# Editing a minibinder against a bacterial endonuclease

How do you cover a surface that offers backbone hydrogen bonds along a strand, greasy patches on a helix and scattered carboxylates that are costly to bury? That is the problem posed by this site on a bacterial group I intron-associated PD-(D/E)XK endonuclease. Every structure and outcome here is computed, not measured.

Target: MAAARTTSKKGVATMATMDSNIKGDISMACVIAALTKKGISVAVPTTDNKRYDLVMDYNGKLYRMQVKTILYKPEENGLMVFKTVSSNSTKSKGYYERRYRHEEIEGFLAYCLELDKIYLAWVGEVPSTKFFMRTSETLNGQKQKVRYSYEYELDKKLAELEGEFTAVNQIESVRQ

Starting binder: MEIYQVEVTFPRSPDETKTVYGAILASEDLSEIRARAVFAKVGDKPLLAFPLGGEYRTLDEAARAIQDAADEVYDRYFA

A model of the two together, with the target as the first chain:
Amino acid sequence: MAAARTTSKKGVATMATMDSNIKGDISMACVIAALTKKGISVAVPTTDNKRYDLVMDYNGKLYRMQVKTILYKPEENGLMVFKTVSSNSTKSKGYYERRYRHEEIEGFLAYCLELDKIYLAWVGEVPSTKFFMRTSETLNGQKQKVRYSYEYELDKKLAELEGEFTAVNQIESVRQ
Amino acid sequence: MEIYQVEVTFPRSPDETKTVYGAILASEDLSEIRARAVFAKVGDKPLLAFPLGGEYRTLDEAARAIQDAADEVYDRYFA
């Protein structure tokens, strides 16, 4: 019996369209890979009873993050949106959505499949059940505040955290 | 853009298989065809994730690239 000698078989590939679970799995995979490339350690809970998908260890601080897939509509002035609620279903209540609180997560890592980009939004920056961003200026004369996607790109948001570390270090240096 | 799921299955023993996954993003006219990460699951979580980028001329070329990457992941981590 040579099972160990035969383990390097070529796999058999099948291709199918439109599996909604694949978007979420791809987003999770791409986010983990990107964080790892940046030297950010990632821990993933072994159970499904947590309100976060992963924990990132950035400069010694732990951030509980939800991973979301962005719906991108470039034809609508570069509209980007992701849900900021969990979807729940019970026999007594049926389908319902629940917001995340500060004690549950620190924020969201949202992935855009089309652009292969990750965006970061803190839970305190999320005022509703969806988070809207745009890659370009709207042409409809809209007066309400518009979020631009570049302000939420992962690298930019992480750099803002580094600025917080620098300020803390300067305070401690002065005290010494 | 439309998403095509690619599942690459490997027999490990008479009653066990291992599956490695990947996805193809393609425009409706197939003028843009791109691949995204290859990964294996632990339970229902997409762990052992590796980036797979690039543009391809056909869906078959993208699927082959995913299969080649999946074969390498399997050989390295599961064989």

Each variant is built on the incumbent, the best design so far, beginning with this 79-residue minibinder. Edits always refer to the binder.

## R36F/F39M

Problem: Is R36F/F39M predicted to make a better or a worse binder?

Solution: A far worse one, with no reliable pose. In the incumbent's third strand, Arg36 hydrogen-bonds to the backbone of target Leu113 and Glu114, while Phe39 rests on the target helix. Phenylalanine's side chain cannot donate such bonds, a plausible cost.

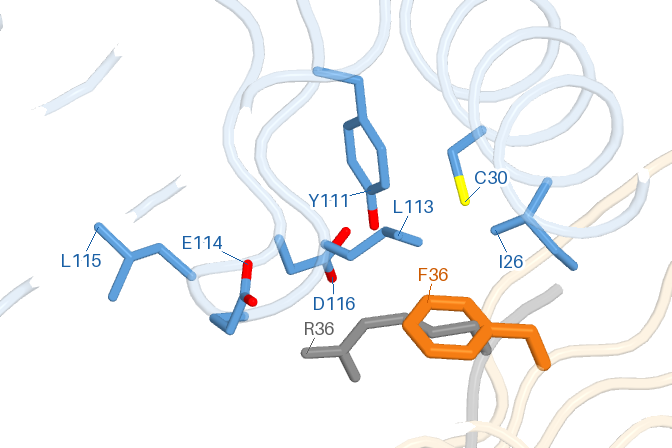
R36F is overlaid on the earlier pose near target Leu113, Glu114 and Asp116, with the old side chain gray, the new orange and target residues blue. In every panel, a dashed line is a polar contact in that particular model; the text goes by what most predictions agree on, which may be fewer bonds.

## Q5R/K45M

Problem: Before we order Q5R/K45M, should we expect it to hurt binding?

Solution: Yes, predicted binding suffers badly. Arg5, in the first strand, adds a salt bridge to target Asp19. But Met45, in the fourth, gives up lysine's bridge to target Asp48 and its bonds to nearby backbone, merely touching target Val44. Those losses may outweigh the gain.

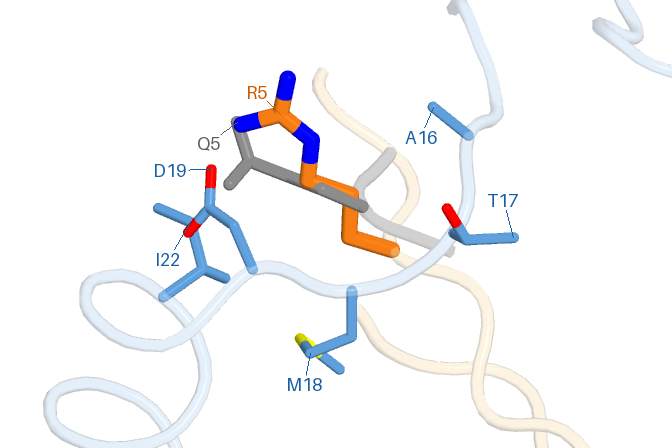
Q5R is shown with target Met18, Asp19 and Ile22.

## R36F/F39L

Problem: Is R36F/F39L harmful or helpful to the modelled complex?

Solution: Very harmful. Phe36 finds target Ile26, Cys30 and Leu113, but Leu39 makes no lasting contact. The pose shifts, and binder Lys41 loses its salt bridge to target Asp25. New hydrophobic packing apparently cannot replace the polar anchors.

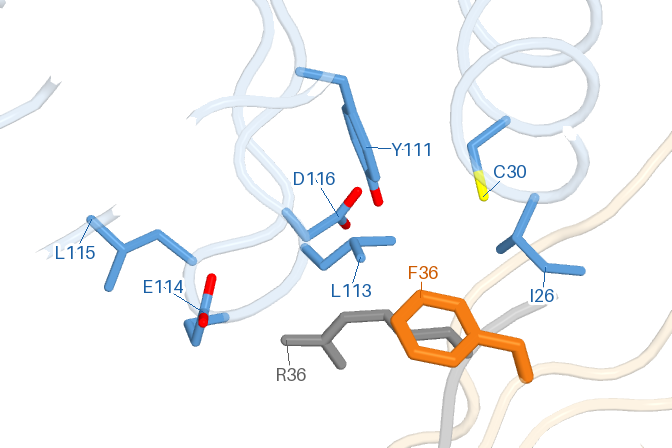
R36F is shown with target Ile26, Cys30 and Leu113.

## I3S/Q67K

Problem: Does I3S/Q67K bring a gain in predicted affinity?

Solution: Yes, and it becomes the incumbent. Ser3 keeps the backbone pairing with target Met18 and packs there instead of on target Leu113. On the binder's helix, Lys67 trades a hydrogen bond to target Gly11 for packing on target Ala13. Binder Gln5, Tyr21 and Leu59 gain contacts too, suggesting a closer fit, though neither edit can claim it alone.

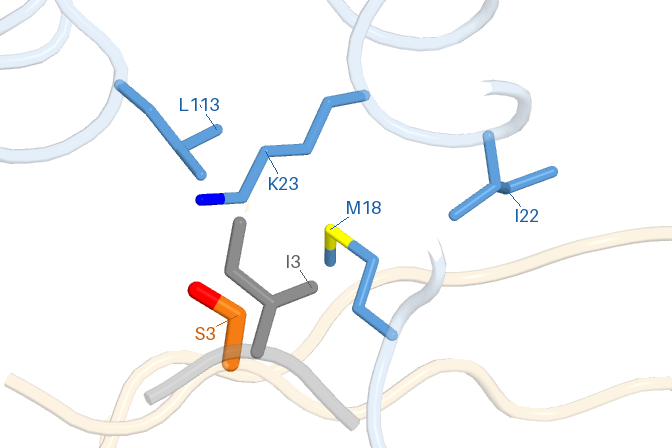
I3S is shown with target Met18 and Leu113.

## S3E/Q5E

Problem: Should S3E/Q5E bind more strongly than the incumbent, or more weakly?

Solution: Far more weakly, by prediction, and no dependable pose emerges. Ser3 and Gln5 pair with the target's backbone, and Gln5 also bonds to target Asp19. Placing glutamates near that aspartate probably invites repulsion.

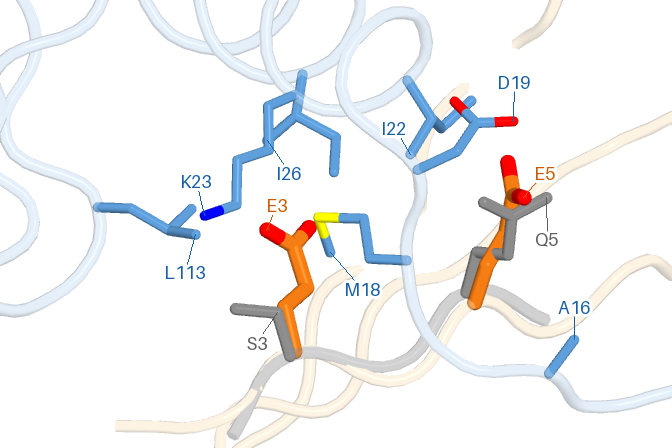
S3E and Q5E are overlaid on the earlier pose near target Met18, Asp19 and Ile22.

## V6I/A37V

Problem: Does V6I/A37V give a better or a worse predicted binder?

Solution: A better one, so both edits carry forward. Ile6 lies on target Met15, just as valine did. Where Ala37 only grazed target Cys30, Val37 packs against it and target Ala29, perhaps filling a gap beside the helix.

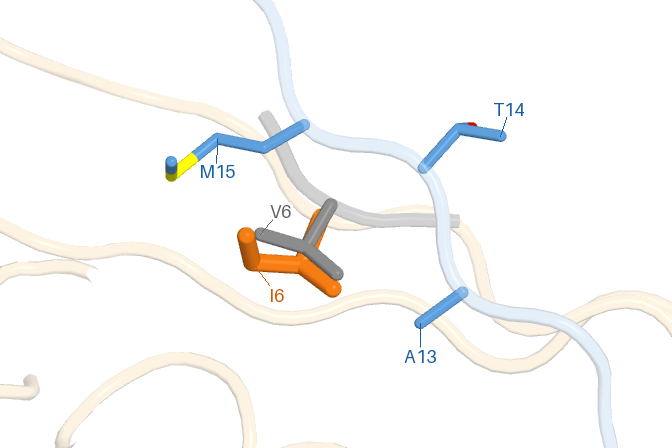
V6I is shown with target Ala13, Thr14 and Met15.

## S3W/P46L

Problem: Would you expect S3W/P46L to hurt binding?

Solution: Yes, the predicted loss is large. Trp3 reaches target Leu113 and Glu114, but binder Leu25 and Arg36 lose their packing on that leucine. Leu46 abandons proline's seat on target Asp25, Met28 and Ala29. The larger side chains may disturb an already close fit.

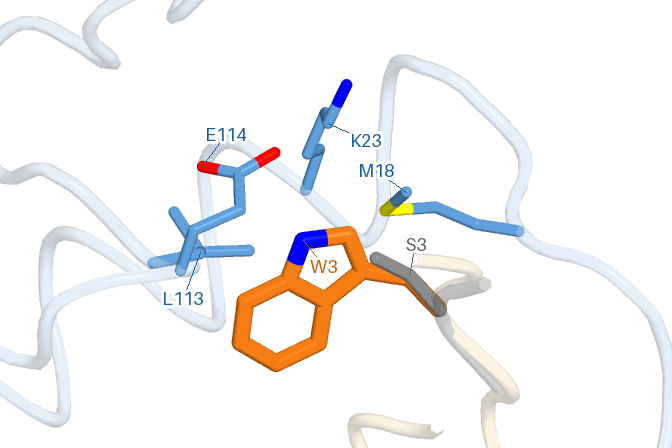
S3W is shown with target Met18, Leu113 and Glu114.

## A49G/Y74F

Problem: Does A49G/Y74F help or harm the computed complex?

Solution: It harms it greatly, leaving the pose uncertain. Ala49 packed on target Ala29 and Ile32, and helical Tyr74 on target Lys9. Glycine removes a methyl and may loosen the fourth strand, though the lost tyrosine hydroxyl could also matter.

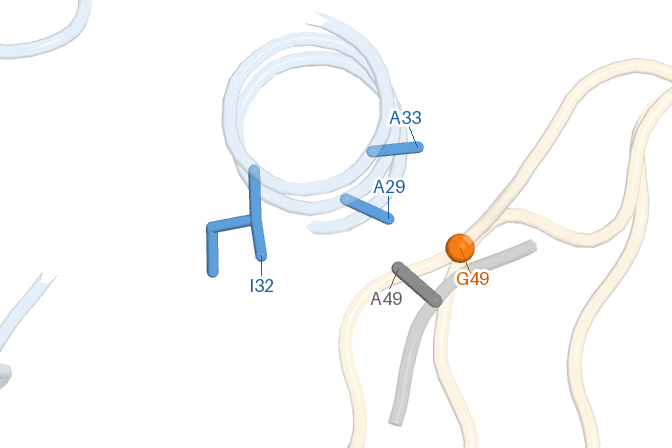
A49G is overlaid on the earlier pose near target Ala29, Ile32 and Ala33.

## F10W/A79S

Problem: Is F10W/A79S expected to raise affinity?

Solution: No, predicted affinity falls sharply. Phe10 lay along target Lys9, Lys10 and Gly11, whereas Trp10 meets target Ala13 instead. Terminal position 79 has no stable contact either way, so the bulkier ring is the likelier cause.

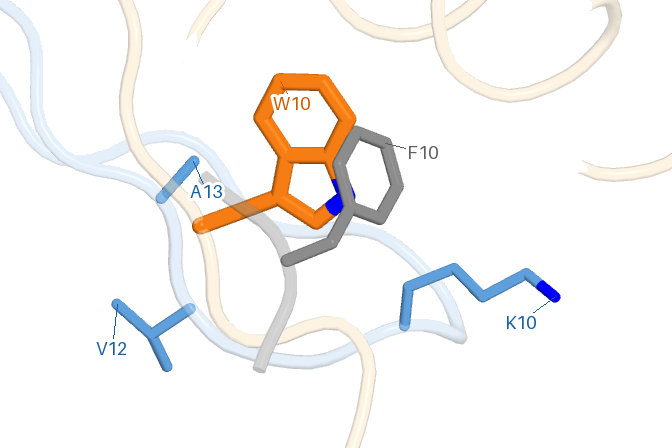
F10W is shown near target Lys10, Val12 and Ala13, with the old binder laid onto the new pose.

## R36A/F50Y

Problem: Is R36A/F50Y a stronger or a weaker binder in the model?

Solution: A weaker one. Ala36 retains none of arginine's contacts with target Leu113, Glu114 and Asp116, and Tyr50 loses a marginal touch on target Ala33. Removing the arginine again looks costly.

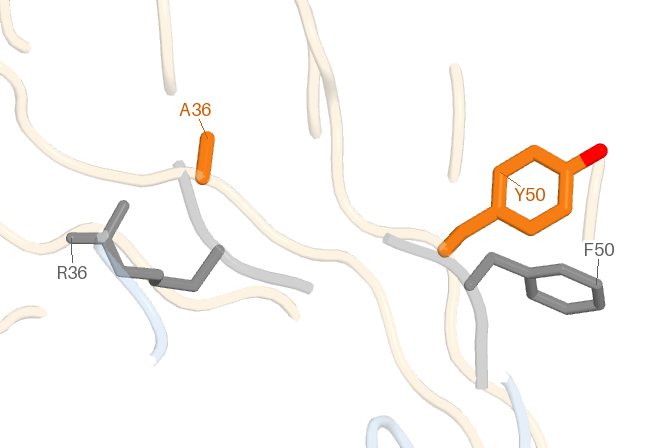
R36A and F50Y are shown with the old binder laid onto the new pose and no target residue close enough to draw.

## F39Y/K45N

Problem: Does F39Y/K45N make the predicted binder better or worse?

Solution: Much worse. Tyr39 stays on target Ile26 and Ala29 but leaves target Asp25. Short, neutral Asn45 loses lysine's packing on target Val44 and its bridge to target Asp48, again suggesting that a long cation suits this position.

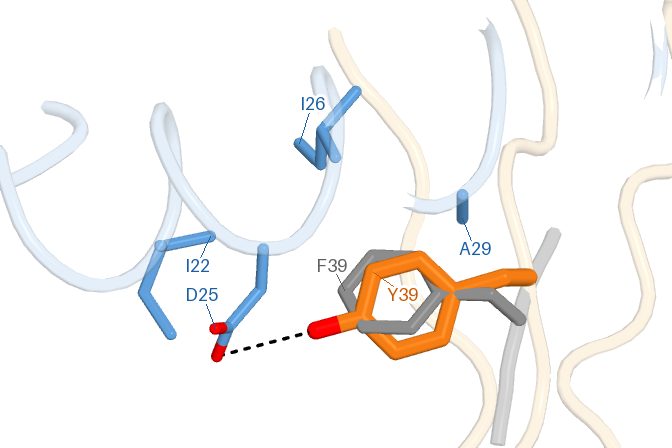
F39Y is shown with target Asp25, Ile26 and Ala29.

## P46F/K67W

Problem: Before ordering P46F/K67W, should we expect binding to suffer?

Solution: Yes, severely in the prediction. Phe46 keeps target Asp25 and Met28 but loses Ala29, while Trp67 still meets target Ala13. The pose moves and binder Arg36 loses its bond to target Leu113, as though the rings were too bulky.

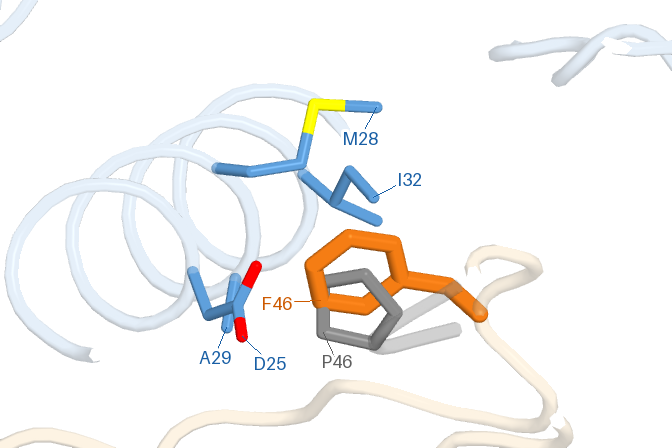
P46F is shown with target Asp25, Met28 and Ala29.

## P46L/A49E

Problem: Is P46L/A49E predicted to be harmful or helpful?

Solution: Very harmful, with no trustworthy pose. Pro46 and Ala49 both sat against target Ala29. Their replacements probably crowd the helix, and glutamate brings charge to a nonpolar patch.

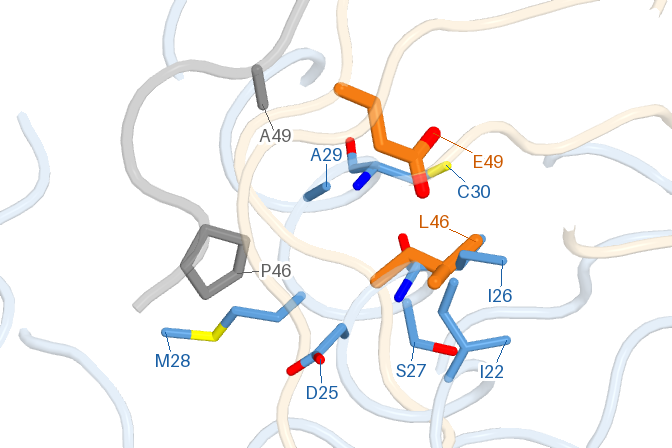
P46L and A49E are overlaid on the earlier pose near target Asp25, Met28 and Ala29.

## Y21L/F39V

Problem: Does Y21L/F39V improve computed affinity?

Solution: No, it drops steeply, and the model cannot place the binder confidently. Tyr21, in the second strand, covered target Ile22, and Phe39 covered target Asp25, Ile26 and Ala29. The shorter replacements may not reach the helix.

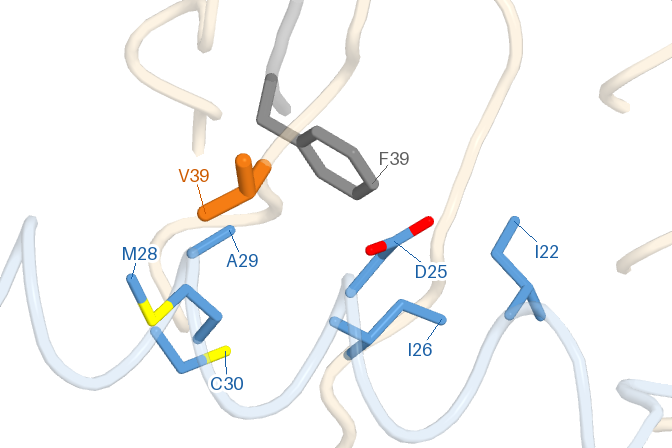
F39V is overlaid on the earlier pose near target Asp25, Ile26 and Ala29.

## I6V/F39M

Problem: Is I6V/F39M predicted to be stronger or weaker than the incumbent?

Solution: Stronger, and it takes over. Restored Val6 still touches target Met15. Met39 keeps target Asp25 and Ile26 while releasing Ala29, and binder Arg36 gains a hydrogen bond to target Tyr111 and a salt bridge to target Asp116. Flexible methionine may let the sheet settle, which would point to R36F as the trouble in R36F/F39M.

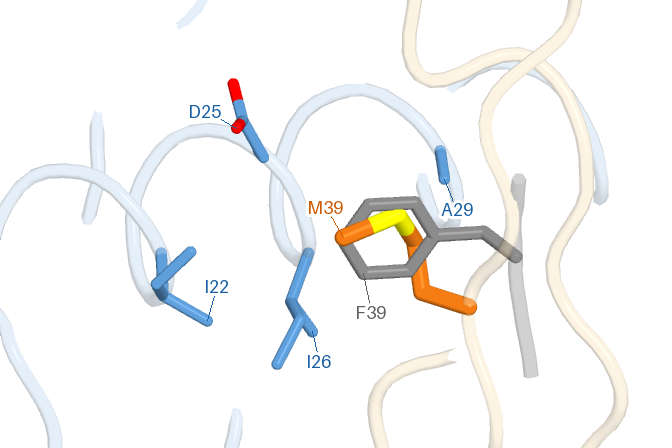
F39M is shown with target Asp25, Ile26 and Ala29.

## Y4L/D71L

Problem: Does Y4L/D71L yield a better or a worse binder?

Solution: Neither; predicted binding stays comparable, and the incumbent remains. Leu4 keeps target Met15 but loses Ala16 and Thr17. Helical Leu71 still packs on target Lys10, without aspartate's bond to target Gly11. The contacts do not explain why these losses cost so little.

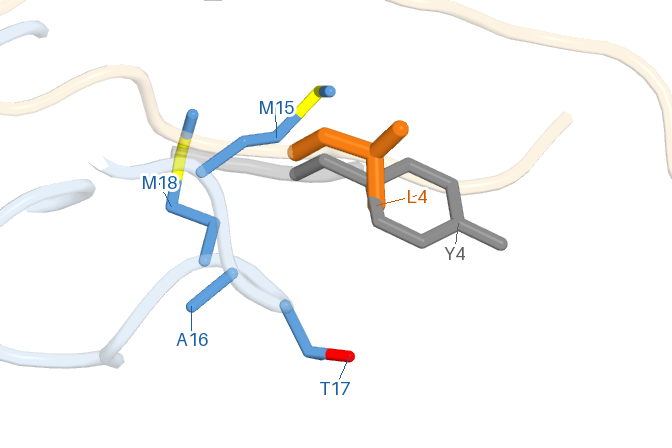
Y4L is shown with target Met15, Ala16 and Thr17.

## What this target wants

The best design carries I3S, A37V, F39M and Q67K, and is predicted to bind far better than the start.

Final binder: MESYQVEVTFPRSPDETKTVYGAILASEDLSEIRARVVMAKVGDKPLLAFPLGGEYRTLDEAARAIKDAADEVYDRYFA

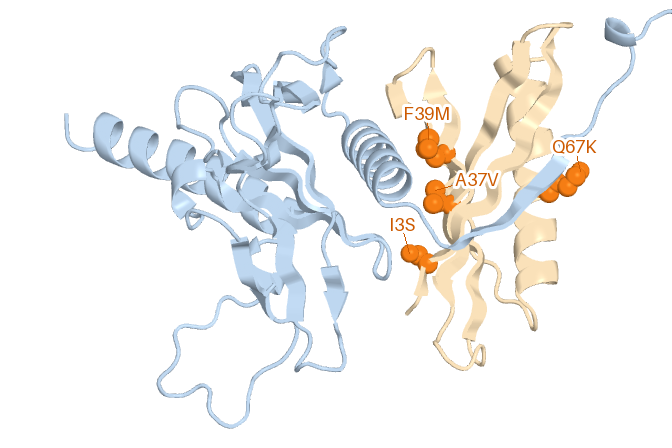
The final complex shows the target in pale blue, the binder in pale orange and side chains changed from the start as orange spheres.

The predictions favor backbone pairing from binder positions 3, 5, 7 and 9 to target Met18, Ala16, Thr14 and Val12. Small Ser3 and neutral Gln5 suit this edge, with valine or isoleucine at 6 and phenylalanine at 10.

Against the target helix, they favor compact Pro46 and Ala49, with Tyr21 and flexible Met39 alongside. Val37 arrives in a winning pair, though it has no steady contact in the final model. Around this patch, long cations meet the target's acids: binder Arg36 with Asp116, Lys41 with Asp25 and Lys45 with Asp48.

The models argue against removing the charge at 36 or 45, placing acids at 3 and 5, replacing Pro46 or Ala49, and introducing tryptophan at 3, 10 or 67. Because every variant pairs edits, these preferences for individual positions remain inferences.